# Editing a nanobody against a RelE family toxin

The target was a type II toxin-antitoxin system RelE family toxin from Peptostreptococcaceae.

Target sequence: MTERPGEKTSTKCEVELTKYAIEDLENLPDEILDEVETYLDKLEDNMYLGLPLYNRKDYKLKGCRKIYIGDRTYRIVYQVIQEKVYVTEIGEVQEEVANIARVVSIGLRENKIAYKNAHERIAASKVDEADNKDE

Starting nanobody, numbered sequentially rather than by an antibody scheme: EVQLVESGGGTVQPGGSLRLSCEVSGTISRYSITGWDRQAPGKQRELVATIGSGGSTDYADSVKGRFAISRDKDKNTVYLEMNNLKPEDTAVYYCDVRVLNVEKRKVEHSWGQGTQVTVSS

This is the structural model for those sequences.
């Protein structure tokens, strides 16, 4: 079942980068970095901005999304995460569910570099079960 | 410039618990990530846990289910709660911050001095 972009409620989120994605930013041309910053701001307003990704033979990215940038020469790959966080209000710790867009890779579209990097980085940080749907 | 002060290390018996603290001086933004590394004698430094600016967490397989990373934004402090400690967890633990300096287009990487954790009977 395909979800239509933008028809779900626009969901604000915290945008964060993994250590790998932060390092990717060093290697981008200046105009691409400017565009990344613009799209990350948009992503804060709608964590479903990107198009969904799926598990493939070469990479398992179900639960991730992509945004094309740089006249479609680069991709931002991010995870959509909802998890518990602890917030201190008026000196008291409270539990909330955070909406997080976690950027795992920013890289060239060519040869699926951004996807393969995202796959490797996600696999390195946890045990994950294969889930094999193509789109 | 980011500076880091770790504390909370010590010696415990197997099955014991410790909480490490890392006070971070400097701005935390979406372009930054904080975590804990460790290095045992004669071994390579390895990543233990990370926490992103939005609060998402990630763990090495060897500590998953036993360690919990968290952050208190008001105190600018990151914690690593270590439970059910094993001799294999013996290491120097380093707080680690990576942040992109957007103006310089450079990732700045800072570590603390490290705090020793020893698990022995």
């Amino acid at each position: 079942m395909t979800e239509r972009p933008g028809e779900k409620t626009s969901t604000k989120c915290e945008v964060e980068l993994t250590k790998y994605a932060i390092e990717d930013l060093e290697n981008l041309p200046d105009e691409i970095l400017d565009e990344v910053e613009t799209y990350l701001d948009k992503l804060e307003d709608n964590m479903y901005l990107g198009l969904p990704l799926y598990n493939r033979k070469d990479y398992k990215l179900k639960g991730c999304r992509k945004i094309y940038i740089g006249d479609r020469t680069y991709r931002i790959v991010y995870q959509v995460i909802q998890e518990k966080v602890y917030v201190t209000e008026i000196g008291e710790v409270q539990e909330e569910v955070a909406n997080i867009a976690r950027v795992v890779s920013i890289g060239l579209r060519e040869n699926k570099i951004a996807y393969k990097n995202a796959h490797e980085r996600i696999a390195a940080s946890k045990v994950d079960e294969a889930d094999n749907k193509d789109e | 410039e980011v500076q880091l002060v770790e504390s909370g290390g010590g010696t415990v018996q197997p099955g014991g618990s410790l909480r490490l603290s890392c006070e971070v001086s400097g701005t935390i933004s979406r372009y930054s990530i904080t975590g804990w590394d460790r290095q045992a004698p004669g071994k390579q430094r390895e990543l233990v846990a990370t926490i992103g600016s939005g609060g998402s967490t990630d763990y090495a397989d060897s500590v998953k289910g036993r360690f919990a990373i968290s952050r208190d934004k008001d105190k600018n402090t990151v914690y690593l709660e270590m439970n059910n400690l094993k001799p294999e967890d013996t290491a120097v633990y380093y707080c680690d911050v990576r942040v992109l300096n957007v103006e310089k287009r450079k990732v700045e990487h800072s570590w603390g001095q490290g705090t020793q954790v020893t698990v022995s009977s």

All structures and binding effects here were computed rather than measured, and may be mistaken.

## CDR1, CDR2 and the strand around target Glu16

The first variant, Y31V/G52E/G55K, was predicted to impair binding severely. In the starting binder, Tyr31 of CDR1 lay against target Leu17 and Leu25. In CDR2, Gly52 grazed target Glu16, and Gly55 made a backbone hydrogen bond to it. The variant could not be placed reliably, so its contacts were unknown. Shrinking the tyrosine, crowding the glycine sites or bringing two glutamates together could each have contributed.

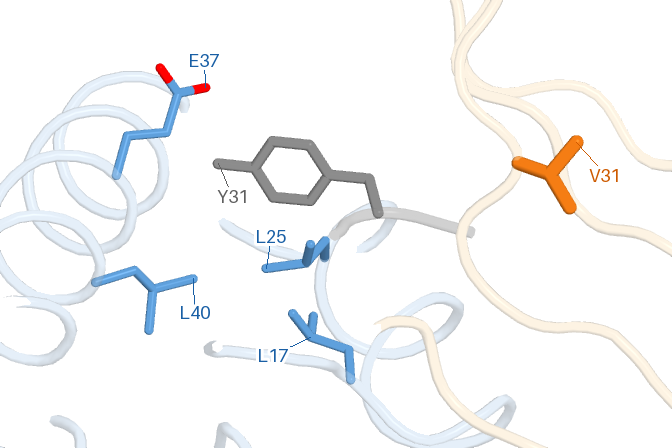
Y31V laid onto the earlier pose, with the old side chain gray, the new one orange, and target Leu17, Leu25, Glu37 and Leu40 blue. The close-ups each come from a single predicted structure, whose polar contacts are dashed; the text goes by what most predictions agree on, which may be fewer bonds.

With R30Q/G54L, predicted affinity fell. The binder's Arg30 had formed salt bridges with target Asp41 and Glu44 and rested on target Val15 and Leu40, while its Gly54 had made a backbone hydrogen bond to target Glu16. No dependable pose emerged. Neutral glutamine cannot form salt bridges, which offered one possible explanation.

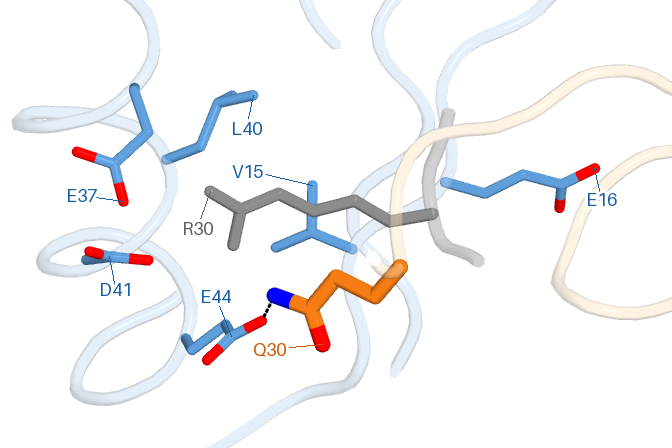
R30Q with nearby target residues, including Val15, Leu40, Asp41 and Glu44.

G52T/G55F made the modelled interaction much weaker. Both CDR2 glycines had sat by target Glu16, and their replacement again left the binding geometry uncertain. Glycine fits tight spaces and allows backbone angles that other residues resist, so the loop may have needed it at one or both sites.

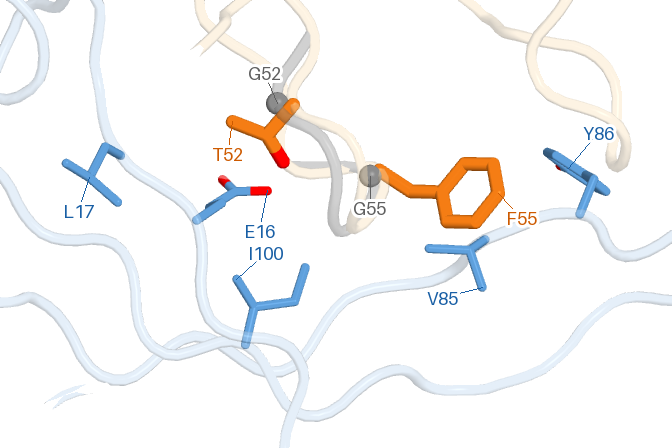
G52T/G55F laid onto the earlier pose, near target Glu16, Leu17, Val85, Tyr86 and Ile100.

G54S/S56D was inferior by the score, leaving the starting design as the incumbent. The binder's Gly54 and Ser56 had both hydrogen-bonded to target Glu16. Aspartate might have been repelled by that glutamate, but there was no trustworthy pose in which to check.

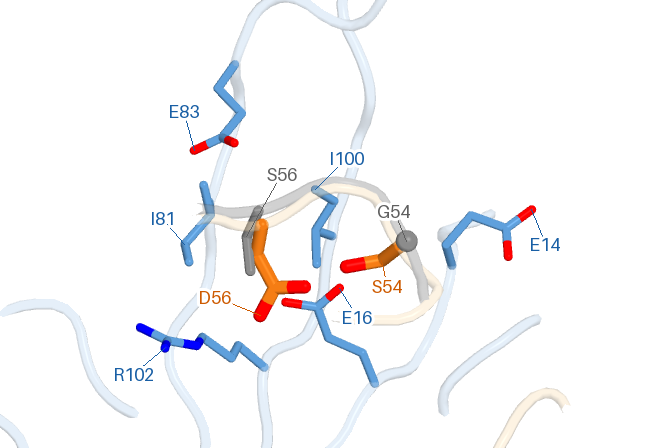
G54S/S56D laid onto the earlier pose, with target residues including Glu14, Glu16, Ile100 and Arg102.

## CDR2 and the surface from target Glu14 to Tyr20

I33V/G54L/D58F was predicted to improve binding and became the incumbent. In CDR2, Leu54 kept the backbone hydrogen bond to target Glu16 and added packing against target Glu14, Glu16 and Ile100. Where Asp58 had only brushed target Ser125, Phe58 lay against target Lys19 and Tyr20. In CDR1, Val33 retained isoleucine's contacts with target Lys19 and Ile22 but gave up target Thr18.

Glutamate and lysine have nonpolar stems, and covering these plausibly helped. The whole pose also shifted, however: among other changes, the binder's Tyr31 reached target Val15, and its Arg30 lost its hydrophobic contacts. No single edit could take the credit.

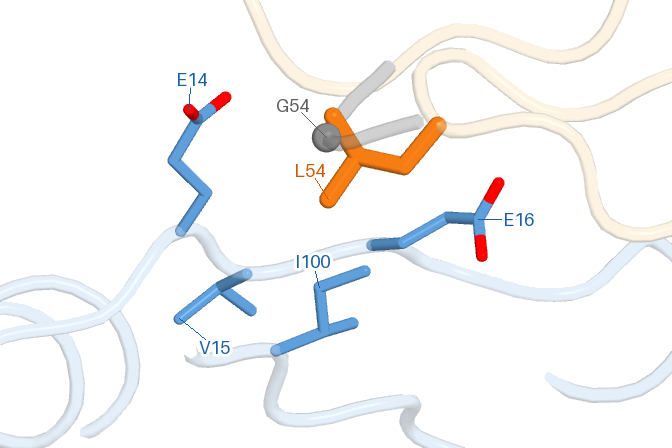
G54L beside target Glu14, Val15, Glu16 and Ile100.

Predicted affinity fell with L54G/F58D, which undid two of those edits. The binder's Gly54 kept only the backbone hydrogen bond. Its Asp58 exchanged the aromatic packing for a salt bridge with target Arg102 and a hydrogen bond to target Ser125. Exposed polar pairs compete with water and may have been worth less than the lost packing. Since Val33 remained, the comparison supported Leu54 and Phe58 as a pair.

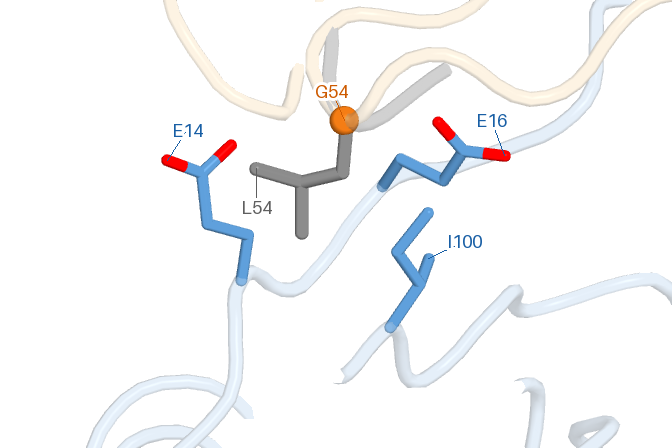
L54G near target Glu14, Glu16 and Ile100, with the old binder laid onto the new pose.

## CDR3, its neighbouring loops and the acidic helices

G52R/F58I/R98W was predicted to be very harmful. In the incumbent, Arg98 of CDR3 leaned on target Ile22 and paired with target Glu23, a salt bridge that tryptophan cannot make. The other edits removed the ring beside target Lys19 and Tyr20 and put a long side chain near target Glu16. Without a reliable pose, the cause stayed open.

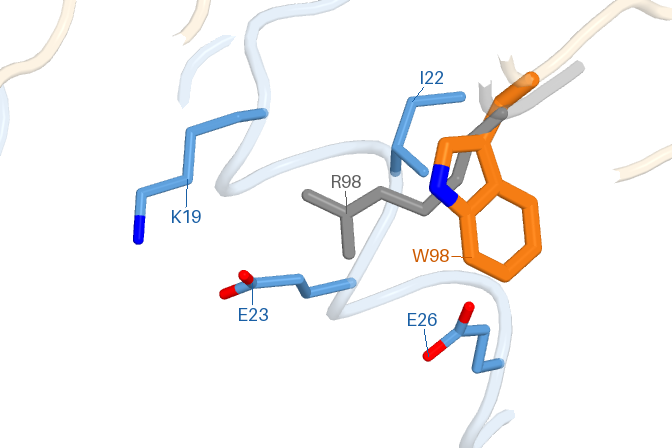
R98W laid onto the earlier pose, among target Lys19, Ile22, Glu23 and Glu26.

The modelled interaction grew stronger with S32Y/V102T/H109R, and all three edits were carried forward. In CDR3, Val102 had rested against target Glu37; threonine, similar in shape but bearing a hydroxyl, kept that contact and added a hydrogen bond. Tyr32 in CDR1 only skimmed target Leu17 and Ile22, where serine had made no lasting contact, and binder position 109 stayed unengaged. The binder's Tyr31 also gained a hydrogen bond to target Asp41. The new bonds were a plausible explanation, though no edit was isolated.

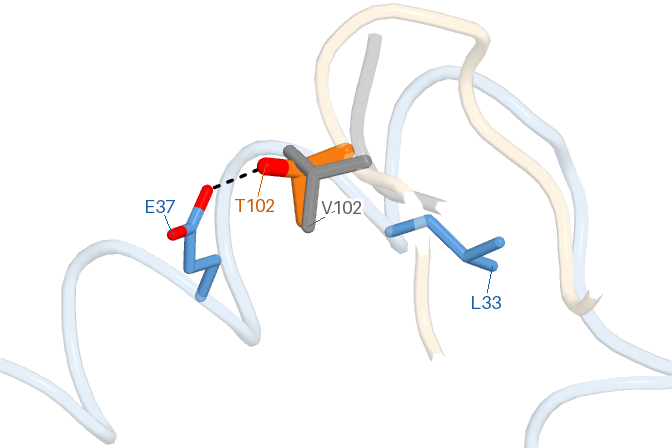
V102T beside target Leu33 and Glu37.

T50W/R105K was predicted to impair binding. In CDR2, Thr50 had touched target Lys19, and tryptophan reached target Thr18 as well. In CDR3, Arg105 had lain along target Asp30 and Asp34, forming a salt bridge with the latter. Lysine still touched target Asp34 but left Asp30 and paired with target Glu37. Either the added bulk or the relocated charge may have been costly.

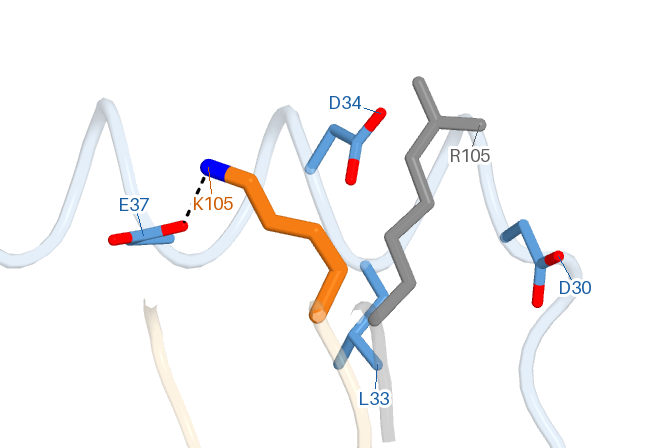
R105K among target Asp30, Leu33, Asp34 and Glu37.

S56N/E108D was superior by the score and became the incumbent. Like serine before it, Asn56 in CDR2 made a backbone hydrogen bond to target Glu16 and touched target Arg102, while neither acid at CDR3 position 108 held a steady contact. The edited sites therefore did not explain the gain. Elsewhere, the binder's Tyr31 gained packing with target Glu37 and a hydrogen bond to the backbone of target Asp41, and its Val33 reached target Leu17, suggesting a closer fit of CDR1.

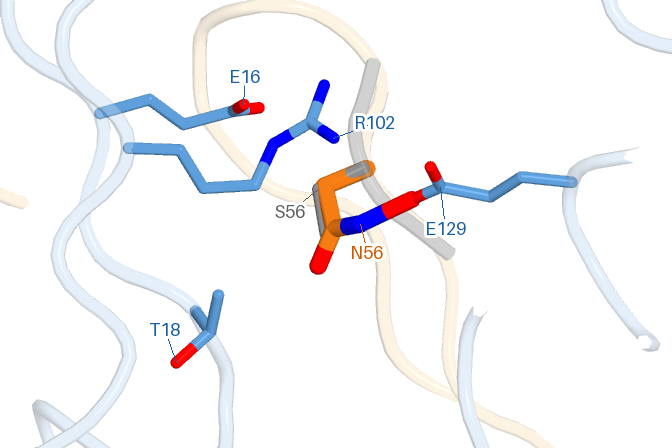
S56N with target Glu16, Thr18, Arg102 and Glu129.

## The site around binder Tyr31

Predicted affinity fell sharply with Y31P/T50E. The incumbent's Tyr31 nestled among target Val15, Leu17, Glu37 and Leu40, hydrogen-bonding to target Asp41 and Glu44 and to the helix backbone. Proline has neither the aromatic ring nor the hydroxyl for this mixed site. Glutamate at binder position 50 might have paired with target Lys19, which threonine had touched, but the variant's placement was too uncertain to tell.

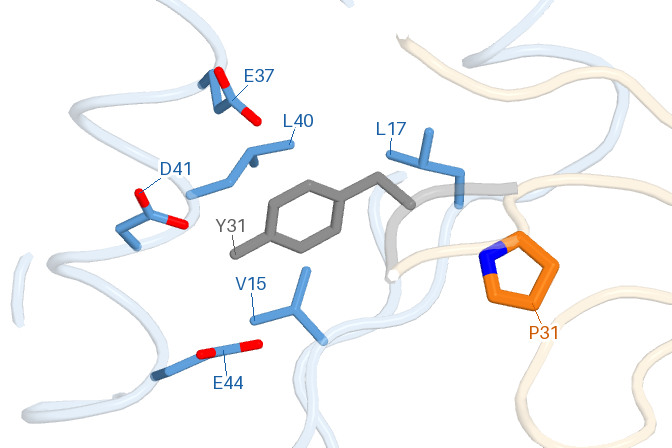
Y31P laid onto the earlier pose, among target Val15, Leu17, Glu37, Leu40, Asp41 and Glu44.

Y31W/S53I/R105L was far inferior by the score. The binder's Trp31 contacted target Val15, Leu40 and Glu44 but made none of tyrosine's hydrogen bonds. Its Ile53 pressed on target Glu16, which serine had only grazed, and its Leu105 lay against target Asp30, Leu33 and Asp34 without arginine's salt bridge. The hydrogen bond from binder Thr102 to target Glu37 also vanished. Nonpolar bulk seemed a poor substitute for polar partners on this acidic surface.

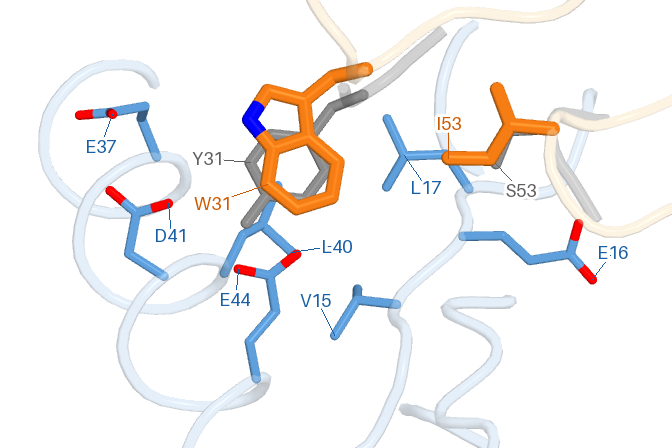
Y31W/S53I with target residues including Val15, Glu16, Leu40, Asp41 and Glu44.

## The CDR2 and CDR3 flanks

S53A/L54K/K106R weakened the modelled interaction greatly. The binder's Lys54 kept all of leucine's partners, target Glu14, Glu16 and Ile100. Its Ala53 still skimmed target Glu16, though no longer Val15, and its Arg106, like the lysine before, scarcely reached target Leu33. These contacts did not explain so large a loss.

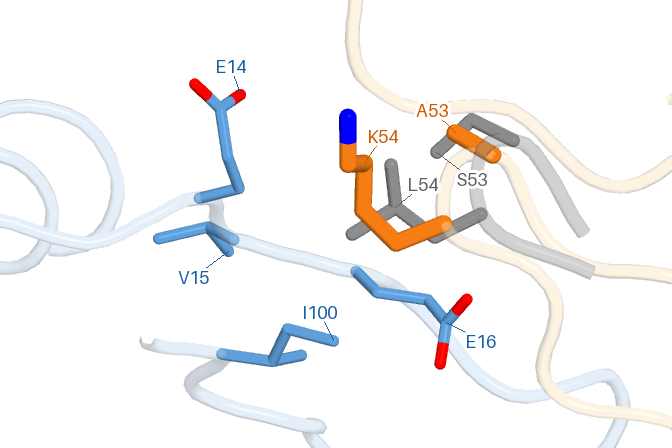
S53A/L54K beside target Glu14, Val15, Glu16 and Ile100.

Y32I/T102H/R105H was predicted to be strongly harmful. The binder's Tyr32 had hardly touched target Leu17, but its Thr102 had hydrogen-bonded to target Glu37 and its Arg105 had paired with target Asp34. Histidine is bulkier than threonine and, unlike arginine, mostly neutral, so it may have suited neither role. No convincing pose was available to confirm this.

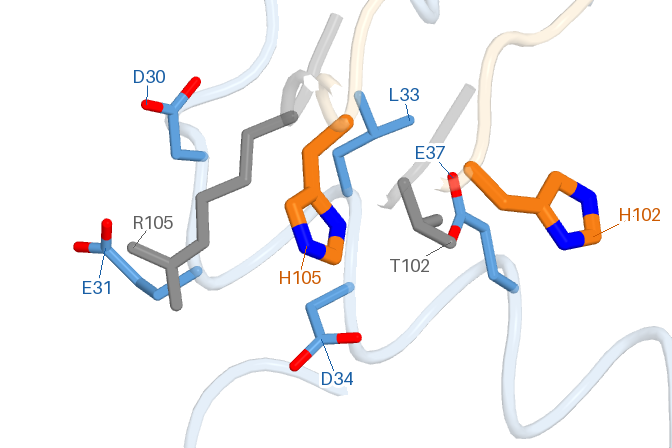
T102H/R105H near target Asp30, Glu31, Leu33, Asp34 and Glu37.

With F58D/T102V, predicted affinity fell steeply. In place of phenylalanine's ring contacts, the binder's Asp58 touched target Lys19, formed a salt bridge with it and hydrogen-bonded to target Tyr20, but also sat near the like charge of target Asp128. Its Val102 touched target Asp34 and Glu37 without threonine's hydrogen bond. Lost aromatic packing, repulsion and the missing hydroxyl could all have mattered.

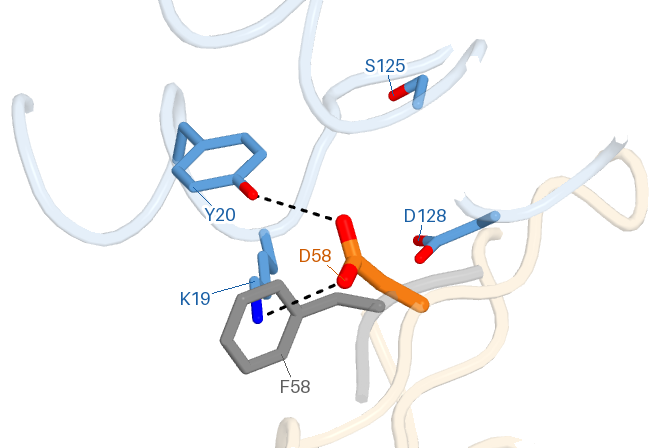
F58D among target Lys19, Tyr20, Ser125 and Asp128.

## The whole interface

The best design carried S32Y/I33V/G54L/S56N/D58F/V102T/E108D/H109R. It was predicted to bind far better than the start, with a confidently modelled interface.

Final sequence: EVQLVESGGGTVQPGGSLRLSCEVSGTISRYYVTGWDRQAPGKQRELVATIGSLGNTFYADSVKGRFAISRDKDKNTVYLEMNNLKPEDTAVYYCDVRVLNTEKRKVDRSWGQGTQVTVSS

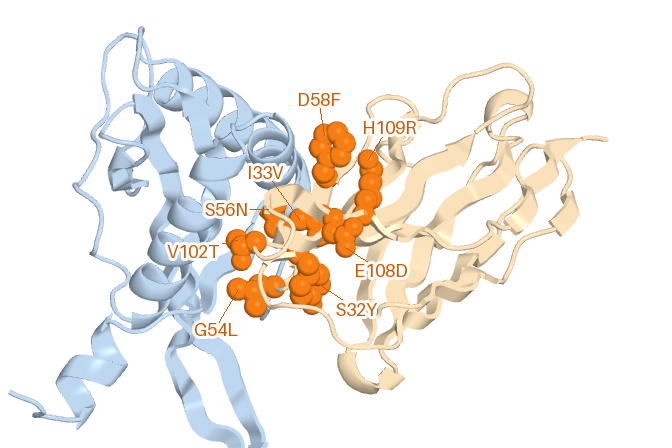
The final complex, with the target pale blue, the binder pale orange and side chains that differ from the start as orange spheres.

The predictions favored a binder that met the target's acidic helices with positive charges and hydroxyls. Binder Arg30 paired with target Asp41 and Glu44, Arg98 with target Glu26, and Arg105 with target Asp34. Binder Tyr31 combined aromatic packing with hydrogen bonds, and the small, polar Thr102 suited target Glu37.

They also favored nonpolar side chains alongside these bonds: binder Leu54 against the target's strands and Phe58 against target Lys19 and Tyr20, with binder Val33, Leu100 and Val107 covering the patch around target Ile22 and Leu25. Binder positions 54 to 56 held target Glu16 through backbone hydrogen bonds.

The predictions argued against replacing the binder's Gly52, Gly55, Tyr31 or salt-bridging arginines, and against charges at its positions 54, 56 and 58, even with an opposite charge nearby. Because every variant combined edits, each of these single-position preferences remained an inference.